Mutating an antibody Fv against a Paenibacillus HPt domain-containing protein

The surface we are looking at belongs to an HPt domain-containing protein from Paenibacillus. It is mostly helical, with a nonpolar patch, a band of charged side chains and an adjoining loop, and an antibody Fv covers it with both chains.

Here is the target: MSMSQADKEKRMKEIVAKTKRLFLQDADRRAAELNERIASWRSRLPGHDAETANGLGDGLYRFAHTLKGVALTVGCDRLHRLSEAADSYSIQHLDAWTEDSLLQMISYIEELFTGLRGELQAEGLI

And here is the starting Fv: VH: QVQLQQSGDDLVKPGASVKLSCKASGYTFTDDPIDWIKQRPGQGLEWIGRIKTKSGITYYNEIFKGKATLTVDISSSTAYIQLSSLSSEDSAVYFCARESYDTGEMDYWGQGTSVTVSS VL: DIQMTQSPASLSASVGETVTITCRTSGDFSFELAWYQQKQGKSPQLLVYNVITLADGVPSRFSGSGSVTQYTLKISSLQPEDFGNYYCQHFENQTITFGGGTKVEIK

Structure prediction before any mutation:
Amino acid sequence: MSMSQADKEKRMKEIVAKTKRLFLQDADRRAAELNERIASWRSRLPGHDAETANGLGDGLYRFAHTLKGVALTVGCDRLHRLSEAADSYSIQHLDAWTEDSLLQMISYIEELFTGLRGELQAEGLI
Amino acid sequence: QVQLQQSGDDLVKPGASVKLSCKASGYTFTDDPIDWIKQRPGQGLEWIGRIKTKSGITYYNEIFKGKATLTVDISSSTAYIQLSSLSSEDSAVYFCARESYDTGEMDYWGQGTSVTVSS
Amino acid sequence: DIQMTQSPASLSASVGETVTITCRTSGDFSFELAWYQQKQGKSPQLLVYNVITLADGVPSRFSGSGSVTQYTLKISSLQPEDFGNYYCQHFENQTITFGGGTKVEIK
């Protein structure tokens, strides 16, 4: 029994909406983990070694890069723009993070966290 | 265009070692990790490990620690896997693959190298 | 350590049918999940990444989706070239896990 065009469109909208909510919830959990790591890293400034800086920087890169790919697909335009900015900055610093470049990356990431909270609120998830 | 060209098939004796190669072209080799995957005849895909090509940092599936060693030669854009103490269980096709952006999805695969262990 | 359970292990379907393959993990939902197709004697090919994103050149009859701890690959209007093996793949803590595979055969 074939579905009407209106029924097919309604079902697709429901699937996309559910996928977007799962994306935002996954991103929120990852953001909470990264906030703890950022706070821990900040508490030990100045004088972190390169290995510690690279560990955090790579984690921030992975968060931004994953959000960039998924946000575009689920239609979160602001998250896509914010994650693209963080992603573009981080690519220049992979395996070469310094205290200064990491602080700048954290600034991009904190802006992305703010955008994420806005999307979570809009979806009634917080 | 991205290509991963793997070394030719090998027939080896039990107890020996073999070193397989995966030569990358068409992209900046140090940008993306290389993964290695084992597939026994008629079986599924089994992840062996990954190597971050810029730093040489490796991550292994626990069951392949001590069996497999991943290395790279940046100057030739080539990744290697060495398999030691070969037994019949090591007879398989071995694939190399490029991870896109260090995020786990493997967008380009080599053609595979068949290793056959027989006496 | 994430456990991956892919189902079914095999299925038979006619050309034009819609088939669904599932992959379940022991952890929380994560967008770091991909799907691969492997035809007999060939290398795997990436179909879907980030749960829902089609790789370049992949026909739109393929789609990915997820719920809590279950991920789905759907093949609408199955074509003769679609039979083969399908694998899900999860990435976590710098390590990768493949599902056990699903063999799709033409009925």

Every structure and binding outcome we discuss comes from a computer prediction, not a measurement. Binder residues carry H: or L: for the heavy or light chain, and target residues have no prefix. Numbering runs sequentially along each chain. Each variant is made from, and compared with, the current lead, initially the starting Fv.

1. We begin with L:F29L in CDR-L1, where the phenylalanine rests against Leu22 and its backbone hydrogen-bonds to Arg29. The mutation is predicted to impair binding, so we keep the starting Fv. The variant cannot be placed reliably on the target, but leucine may fit beside Leu22 less well than the flat ring.

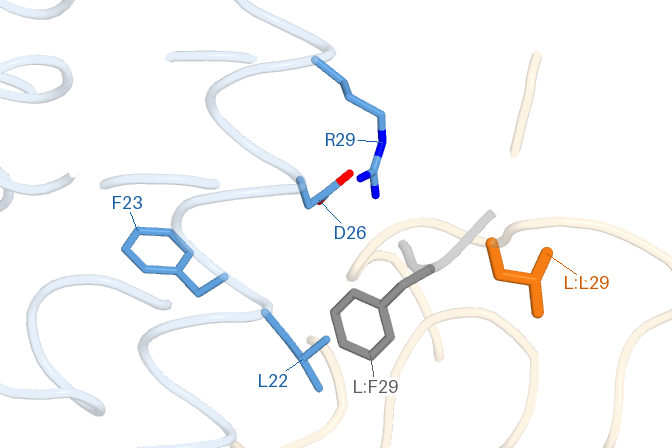
L:F29L laid onto the earlier pose, with the old side chain gray, the new one orange, and target residues Leu22, Phe23, Asp26 and Arg29 blue. Dashes in these pictures mark polar contacts in a single prediction; the discussion ignores those that don't recur across predictions.

2. L:T53F replaces a CDR-L2 threonine that only grazes Gly69 and Thr73. This variant is expected to be a stronger binder and becomes the current lead. The ring lies against Gly69, Val70 and Thr73, while L:Asn50 lets go of Val70 and L:Ile52 of Thr73. Having no side chain, Gly69 probably leaves a shallow space on the helix that a ring can cover.

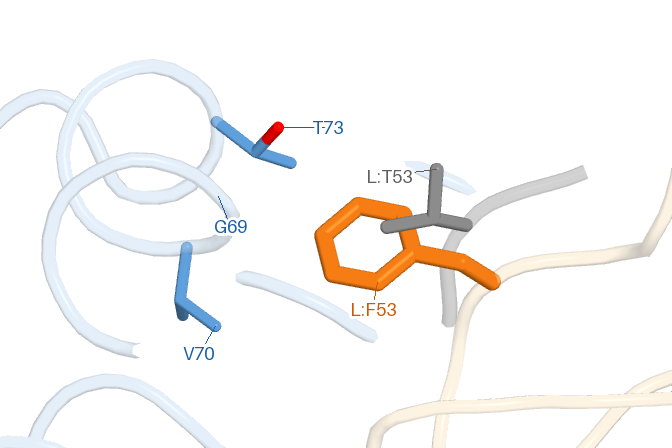
L:T53F with target residues Gly69, Val70 and Thr73.

3. In CDR-H2, H:S55R changes a serine that touches and hydrogen-bonds to Asp95 in the target's loop. The change is computed to be unfavorable, and serine stays. No dependable pose emerges; arginine may be too long for this close approach, despite its complementary charge.

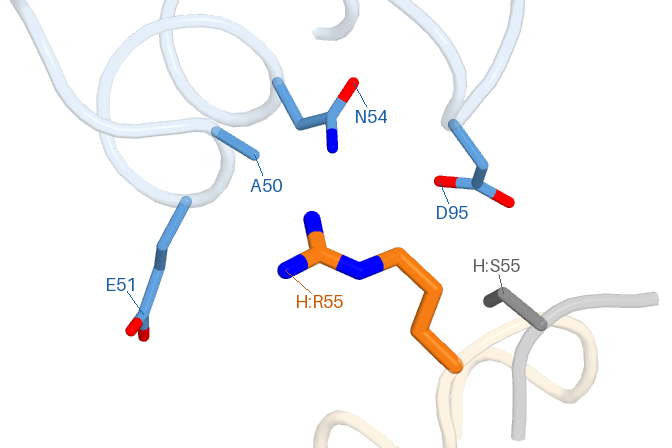
H:S55R with target residues Ala50, Glu51, Asn54 and Asp95.

4. L:D28S removes a CDR-L1 aspartate that leans on Arg29 and forms a salt bridge with it. Predicted binding is essentially unchanged, and the current lead stands. Serine still touches Arg29, which suggests that the charge pairing adds little.

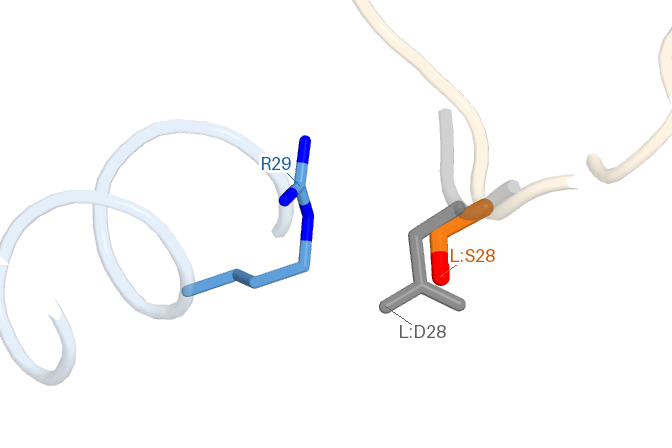
L:D28S beside the target's Arg29.

5. Now take H:K52R. This CDR-H2 lysine forms salt bridges with Asp58 and Asp95, close to the positive Arg62. We get what is expected to be a much weaker binder, and lysine stays. The pose is uncertain, but with the charge preserved, arginine's broader head may be the difficulty.

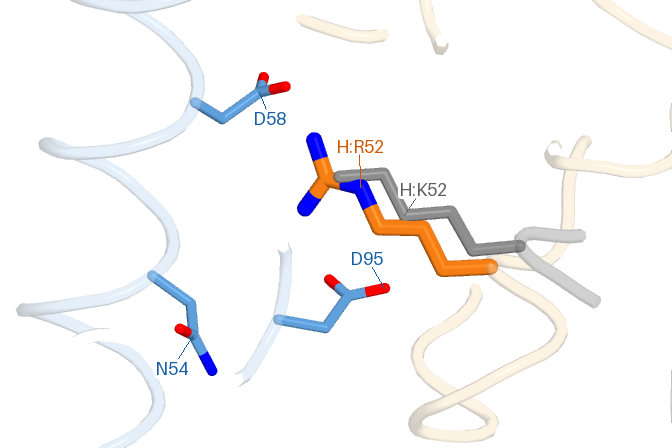
H:K52R with target residues Asn54, Asp58 and Asp95.

6. L:F31H alters a CDR-L1 phenylalanine nestled against Thr19, Phe23 and Val70, its backbone bonded to Asp26. Histidine is predicted to impair binding severely and is dropped. We have no trustworthy pose, though a smaller, polar ring plausibly suits this largely nonpolar patch poorly.

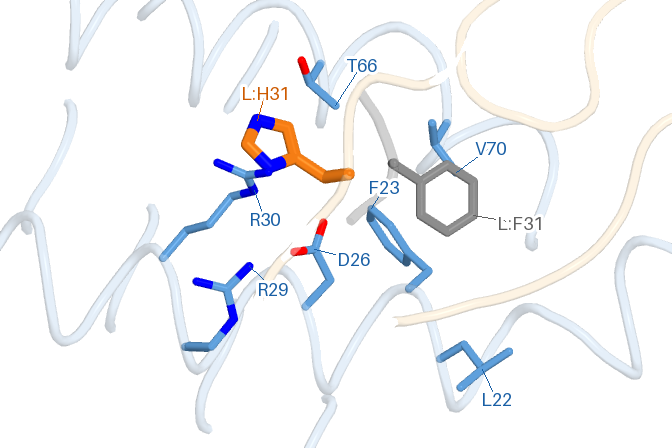
L:F31H laid onto the earlier pose, with target residues including Phe23, Asp26 and Val70.

7. L:F29W enlarges the ring that sits against Leu22. This is computed to be strongly unfavorable, so phenylalanine remains. The new contacts cannot be assigned with confidence. Aromatic character alone seems insufficient, and the indole may be too bulky.

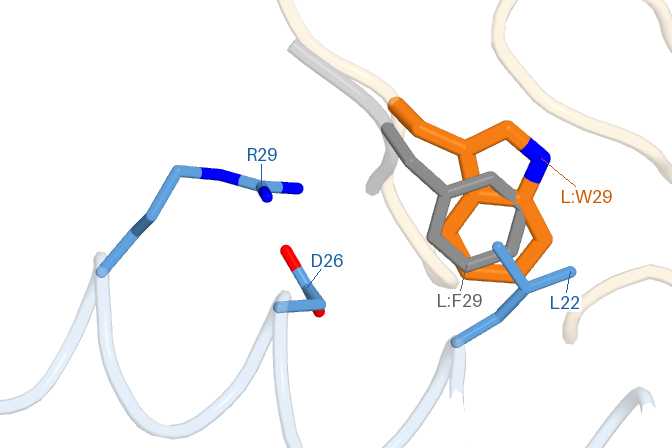
L:F29W with target residues Leu22, Asp26 and Arg29.

8. With L:F29G, the same side chain on Leu22 is removed altogether. The variant is expected to be a weaker binder and is set aside. Its pose is also uncertain, but glycine presumably gives up the packing and loosens the loop.

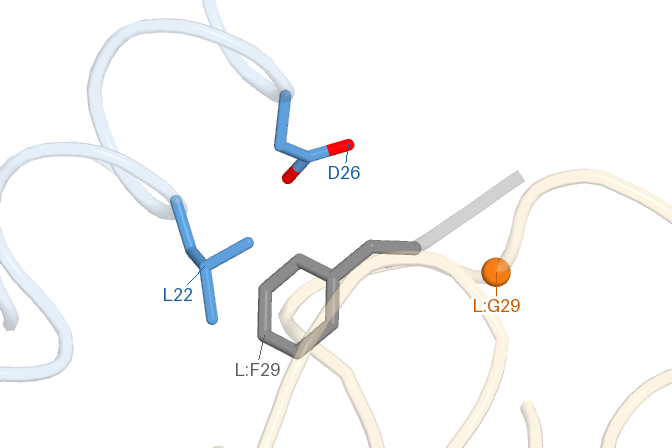
L:F29G laid onto the earlier pose, with the target's Leu22 and Asp26.

9. H:E99L/H:G104L changes two CDR-H3 residues, neither in steady contact with the target. Together they are predicted to improve binding greatly, and this variant becomes the current lead. H:Leu104 settles against Tyr61, Arg62 and His65, while H:Leu99 makes no lasting contact. The pose shifts: CDR-H2 gains hydrogen bonds to Leu94 and Asp95, although H:Lys52 loses its Asp95 salt bridge and H:Tyr101 its packing on His65. Leucine plausibly fills a gap against the helix, but we cannot divide the credit between the mutations.

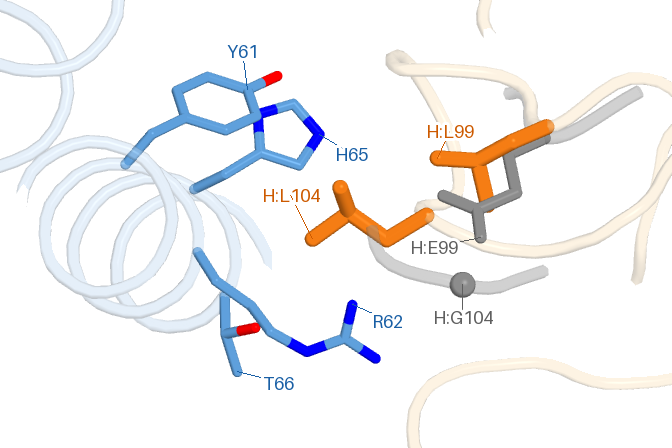
H:E99L/H:G104L, the old binder laid onto the new pose, with target residues Tyr61, Arg62, His65 and Thr66.

10. Consider L:E32G/L:F91L. The CDR-L1 glutamate pairs with Arg30 and Arg62 and hydrogen-bonds to Thr66, while the CDR-L3 phenylalanine lies against Arg62. The combination is computed to be unfavorable and is not kept. Leucine maintains the Arg62 contact, but glycine hardly reaches it, and L:Phe29 leaves Leu22. Losing the glutamate's salt bridges is a likely cost, even though H:Glu105 now pairs with Arg62; neither mutation is tested alone.

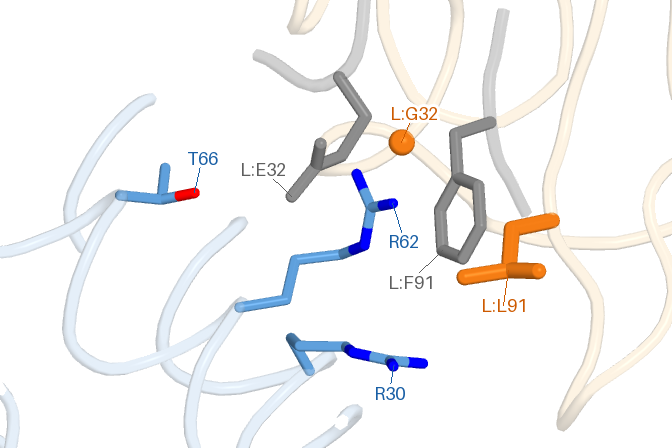
L:E32G/L:F91L with target residues Arg30, Arg62 and Thr66.

11. L:F31Y/L:N93R changes the ring on Phe23 and Val70, plus a CDR-L3 asparagine that brushes Glu33. A much weaker binder is expected, so neither is carried forward. Arginine gains a salt bridge to Glu33, and L:Glu92 one to Arg29. Tyrosine keeps Phe23 but trades Val70 for Asp26, Arg30 and Thr66. Its hydroxyl may draw the ring toward polar neighbors, though the arginine could also be responsible.

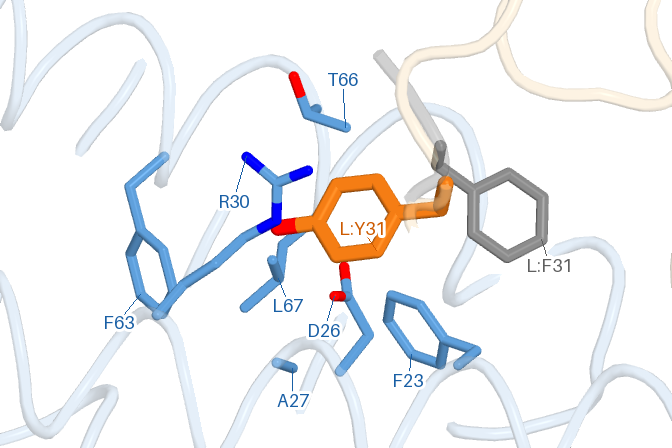
L:F31Y with target residues including Phe23, Asp26, Arg30 and Thr66.

12. H:Y101R replaces a CDR-H3 tyrosine that contacts Tyr61 and Leu94, hydrogen-bonds to the Leu94 backbone, and bonds through its own backbone to Tyr61 and His65. The mutation is computed to be favorable and joins the current lead. Arginine retains only the backbone bond to His65, so its own contacts do not explain the result. The benefit may be indirect, since H:Glu105 gains a salt bridge to Arg62 and L:Glu32 now presses against Thr66.

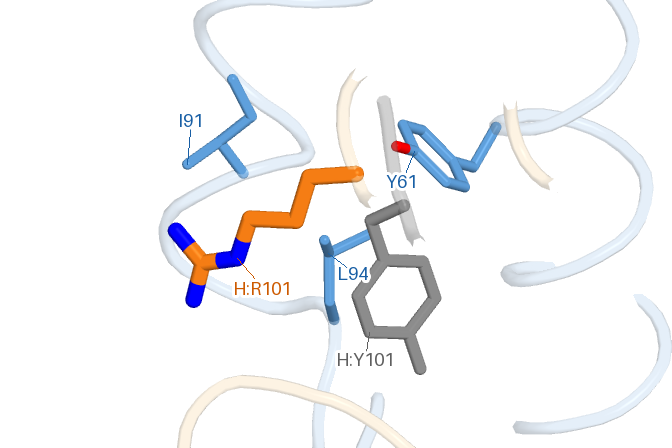
H:Y101R with target residues Tyr61, Ile91 and Leu94.

13. Next door, H:D102H swaps an aspartate whose backbone hydrogen-bonds to His65. The change is computed to be roughly neutral, and we keep aspartate. Histidine makes the same bond, which probably explains why the side chain matters little.

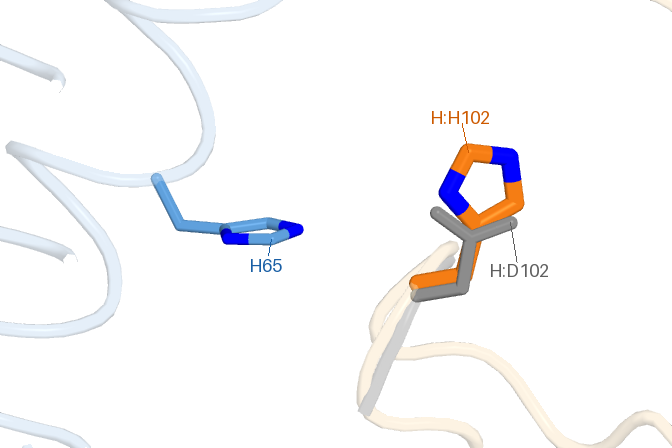
H:D102H beside the target's His65.

14. L:S30L enlarges a CDR-L1 serine that only skims Asp26. It is predicted to impair binding sharply, and serine stays. Leucine makes just glancing contact with Asp26 and Arg30, while L:Phe31 loses its backbone bond to Asp26, L:Glu32 its packing on Thr66, and L:Phe53 its contact with Gly69. The added bulk seems to unsettle its neighbors.

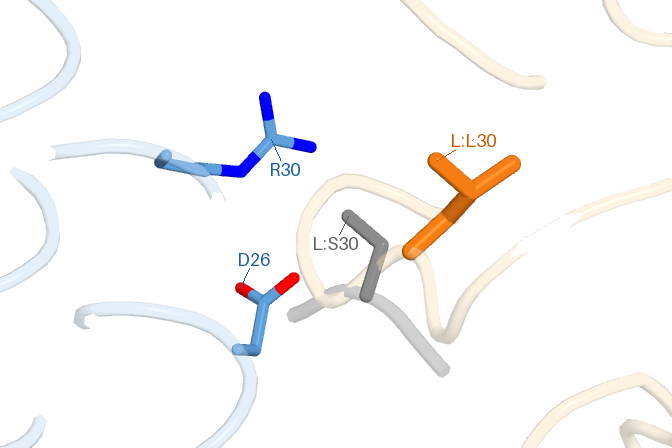
L:S30L with the target's Asp26 and Arg30.

15. L:F29I puts a branched side chain in place of the phenylalanine that meets Leu22 and bonds through its backbone to Arg29. This variant is expected to be a far weaker binder and is discarded. Isoleucine holds no stable contact, L:Asp28 stops packing against Arg29, and L:Phe31 picks up Ala27, Thr66 and Leu67. The loop apparently sits differently without phenylalanine's particular shape.

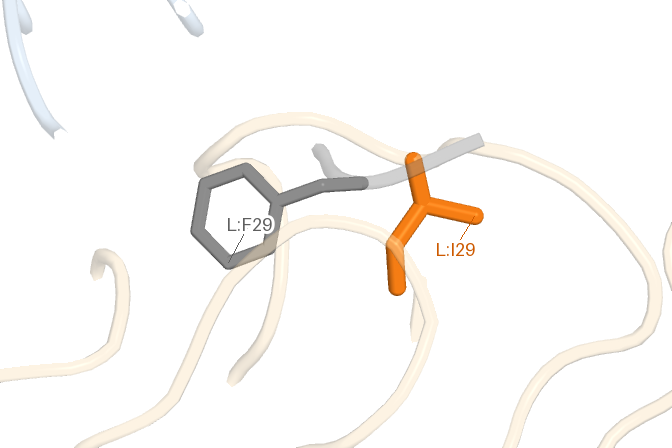
L:F29I, with the old binder laid onto the new pose.

16. In CDR-H2 we have H:K52Y/H:I57L. The lysine pairs with Asp58, bonds to the Leu94 backbone and touches Asp95; the isoleucine lies against Asn54 and Ala96. The pair is predicted to impair binding, leaving the current lead in place. Tyrosine offers Asp58 a hydrogen bond instead of a salt bridge, leucine moves to Glu51, and H:Ser55 and H:Tyr59 lose hydrogen bonds. Either mutation could be disturbing this polar network.

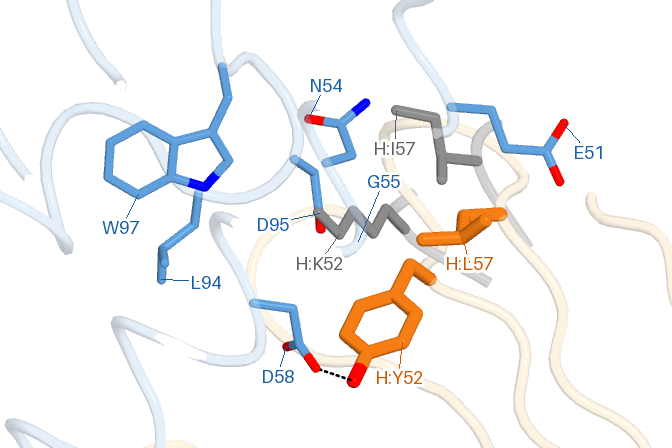
H:K52Y/H:I57L with target residues including Glu51, Asn54, Asp58 and Asp95.

17. L:F31Q exchanges the ring on Phe23 and Val70 for a flexible amide. The exchange is computed to be highly unfavorable, and phenylalanine stays. Glutamine rests on Arg30 instead, and the backbone bond to Asp26 disappears. As with histidine, a polar group appears ill suited to this patch.

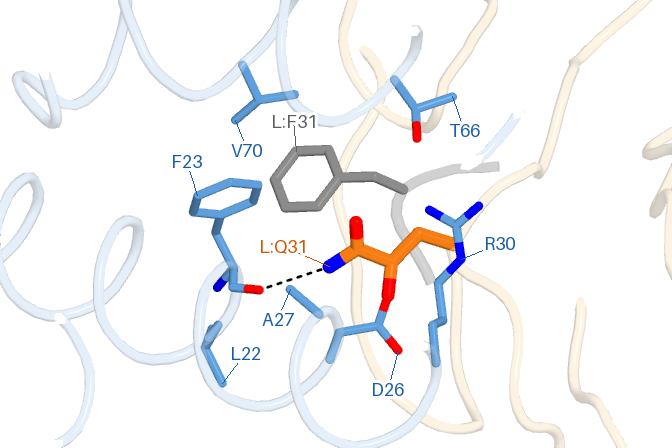
L:F31Q with target residues including Phe23, Asp26, Arg30 and Val70.

The best design overall carries L:T53F/H:E99L/H:G104L/H:Y101R. It has a confidently modelled interface and is expected to be a much stronger binder than the starting Fv.

Here is its sequence: VH: QVQLQQSGDDLVKPGASVKLSCKASGYTFTDDPIDWIKQRPGQGLEWIGRIKTKSGITYYNEIFKGKATLTVDISSSTAYIQLSSLSSEDSAVYFCARLSRDTLEMDYWGQGTSVTVSS VL: DIQMTQSPASLSASVGETVTITCRTSGDFSFELAWYQQKQGKSPQLLVYNVIFLADGVPSRFSGSGSVTQYTLKISSLQPEDFGNYYCQHFENQTITFGGGTKVEIK

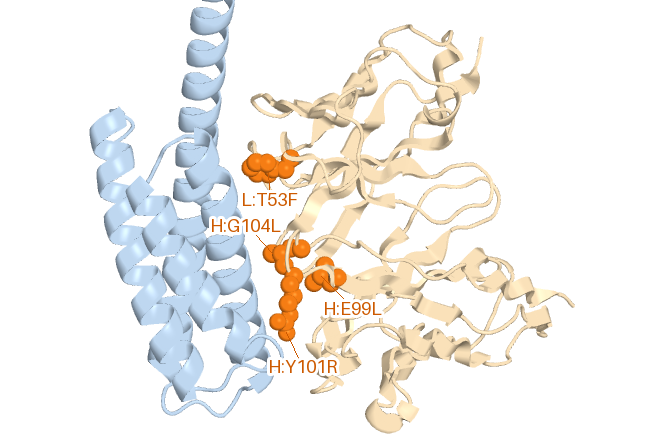
The final complex, with the target pale blue, the binder pale orange, and side chains that differ from the start as orange spheres.

So what does this target want? On the light chain, the predictions favor phenylalanine rings: L:Phe29 on Leu22, L:Phe31 on Phe23 and Val70, and L:Phe53 over Gly69, Val70 and Thr73. Beside them, the favored design keeps a small L:Ser30 and an acidic L:Glu32 between Arg30 and Arg62.

On the heavy chain, the predictions favor H:Lys52 facing Asp58 and a small, polar H:Ser55 at Asp95. They also favor the nonpolar H:Leu104 against Tyr61, Arg62 and His65, introduced only together with H:Leu99, and arginine over tyrosine at H:101, for less clear reasons. L:Asp28 and H:Asp102 each tolerate the replacement tried.

The changes to avoid, by these predictions, are polar substitutes for L:Phe31, reshaping L:Phe29, adding bulk at L:Ser30 or H:Ser55, and replacing H:Lys52, even with another positive residue.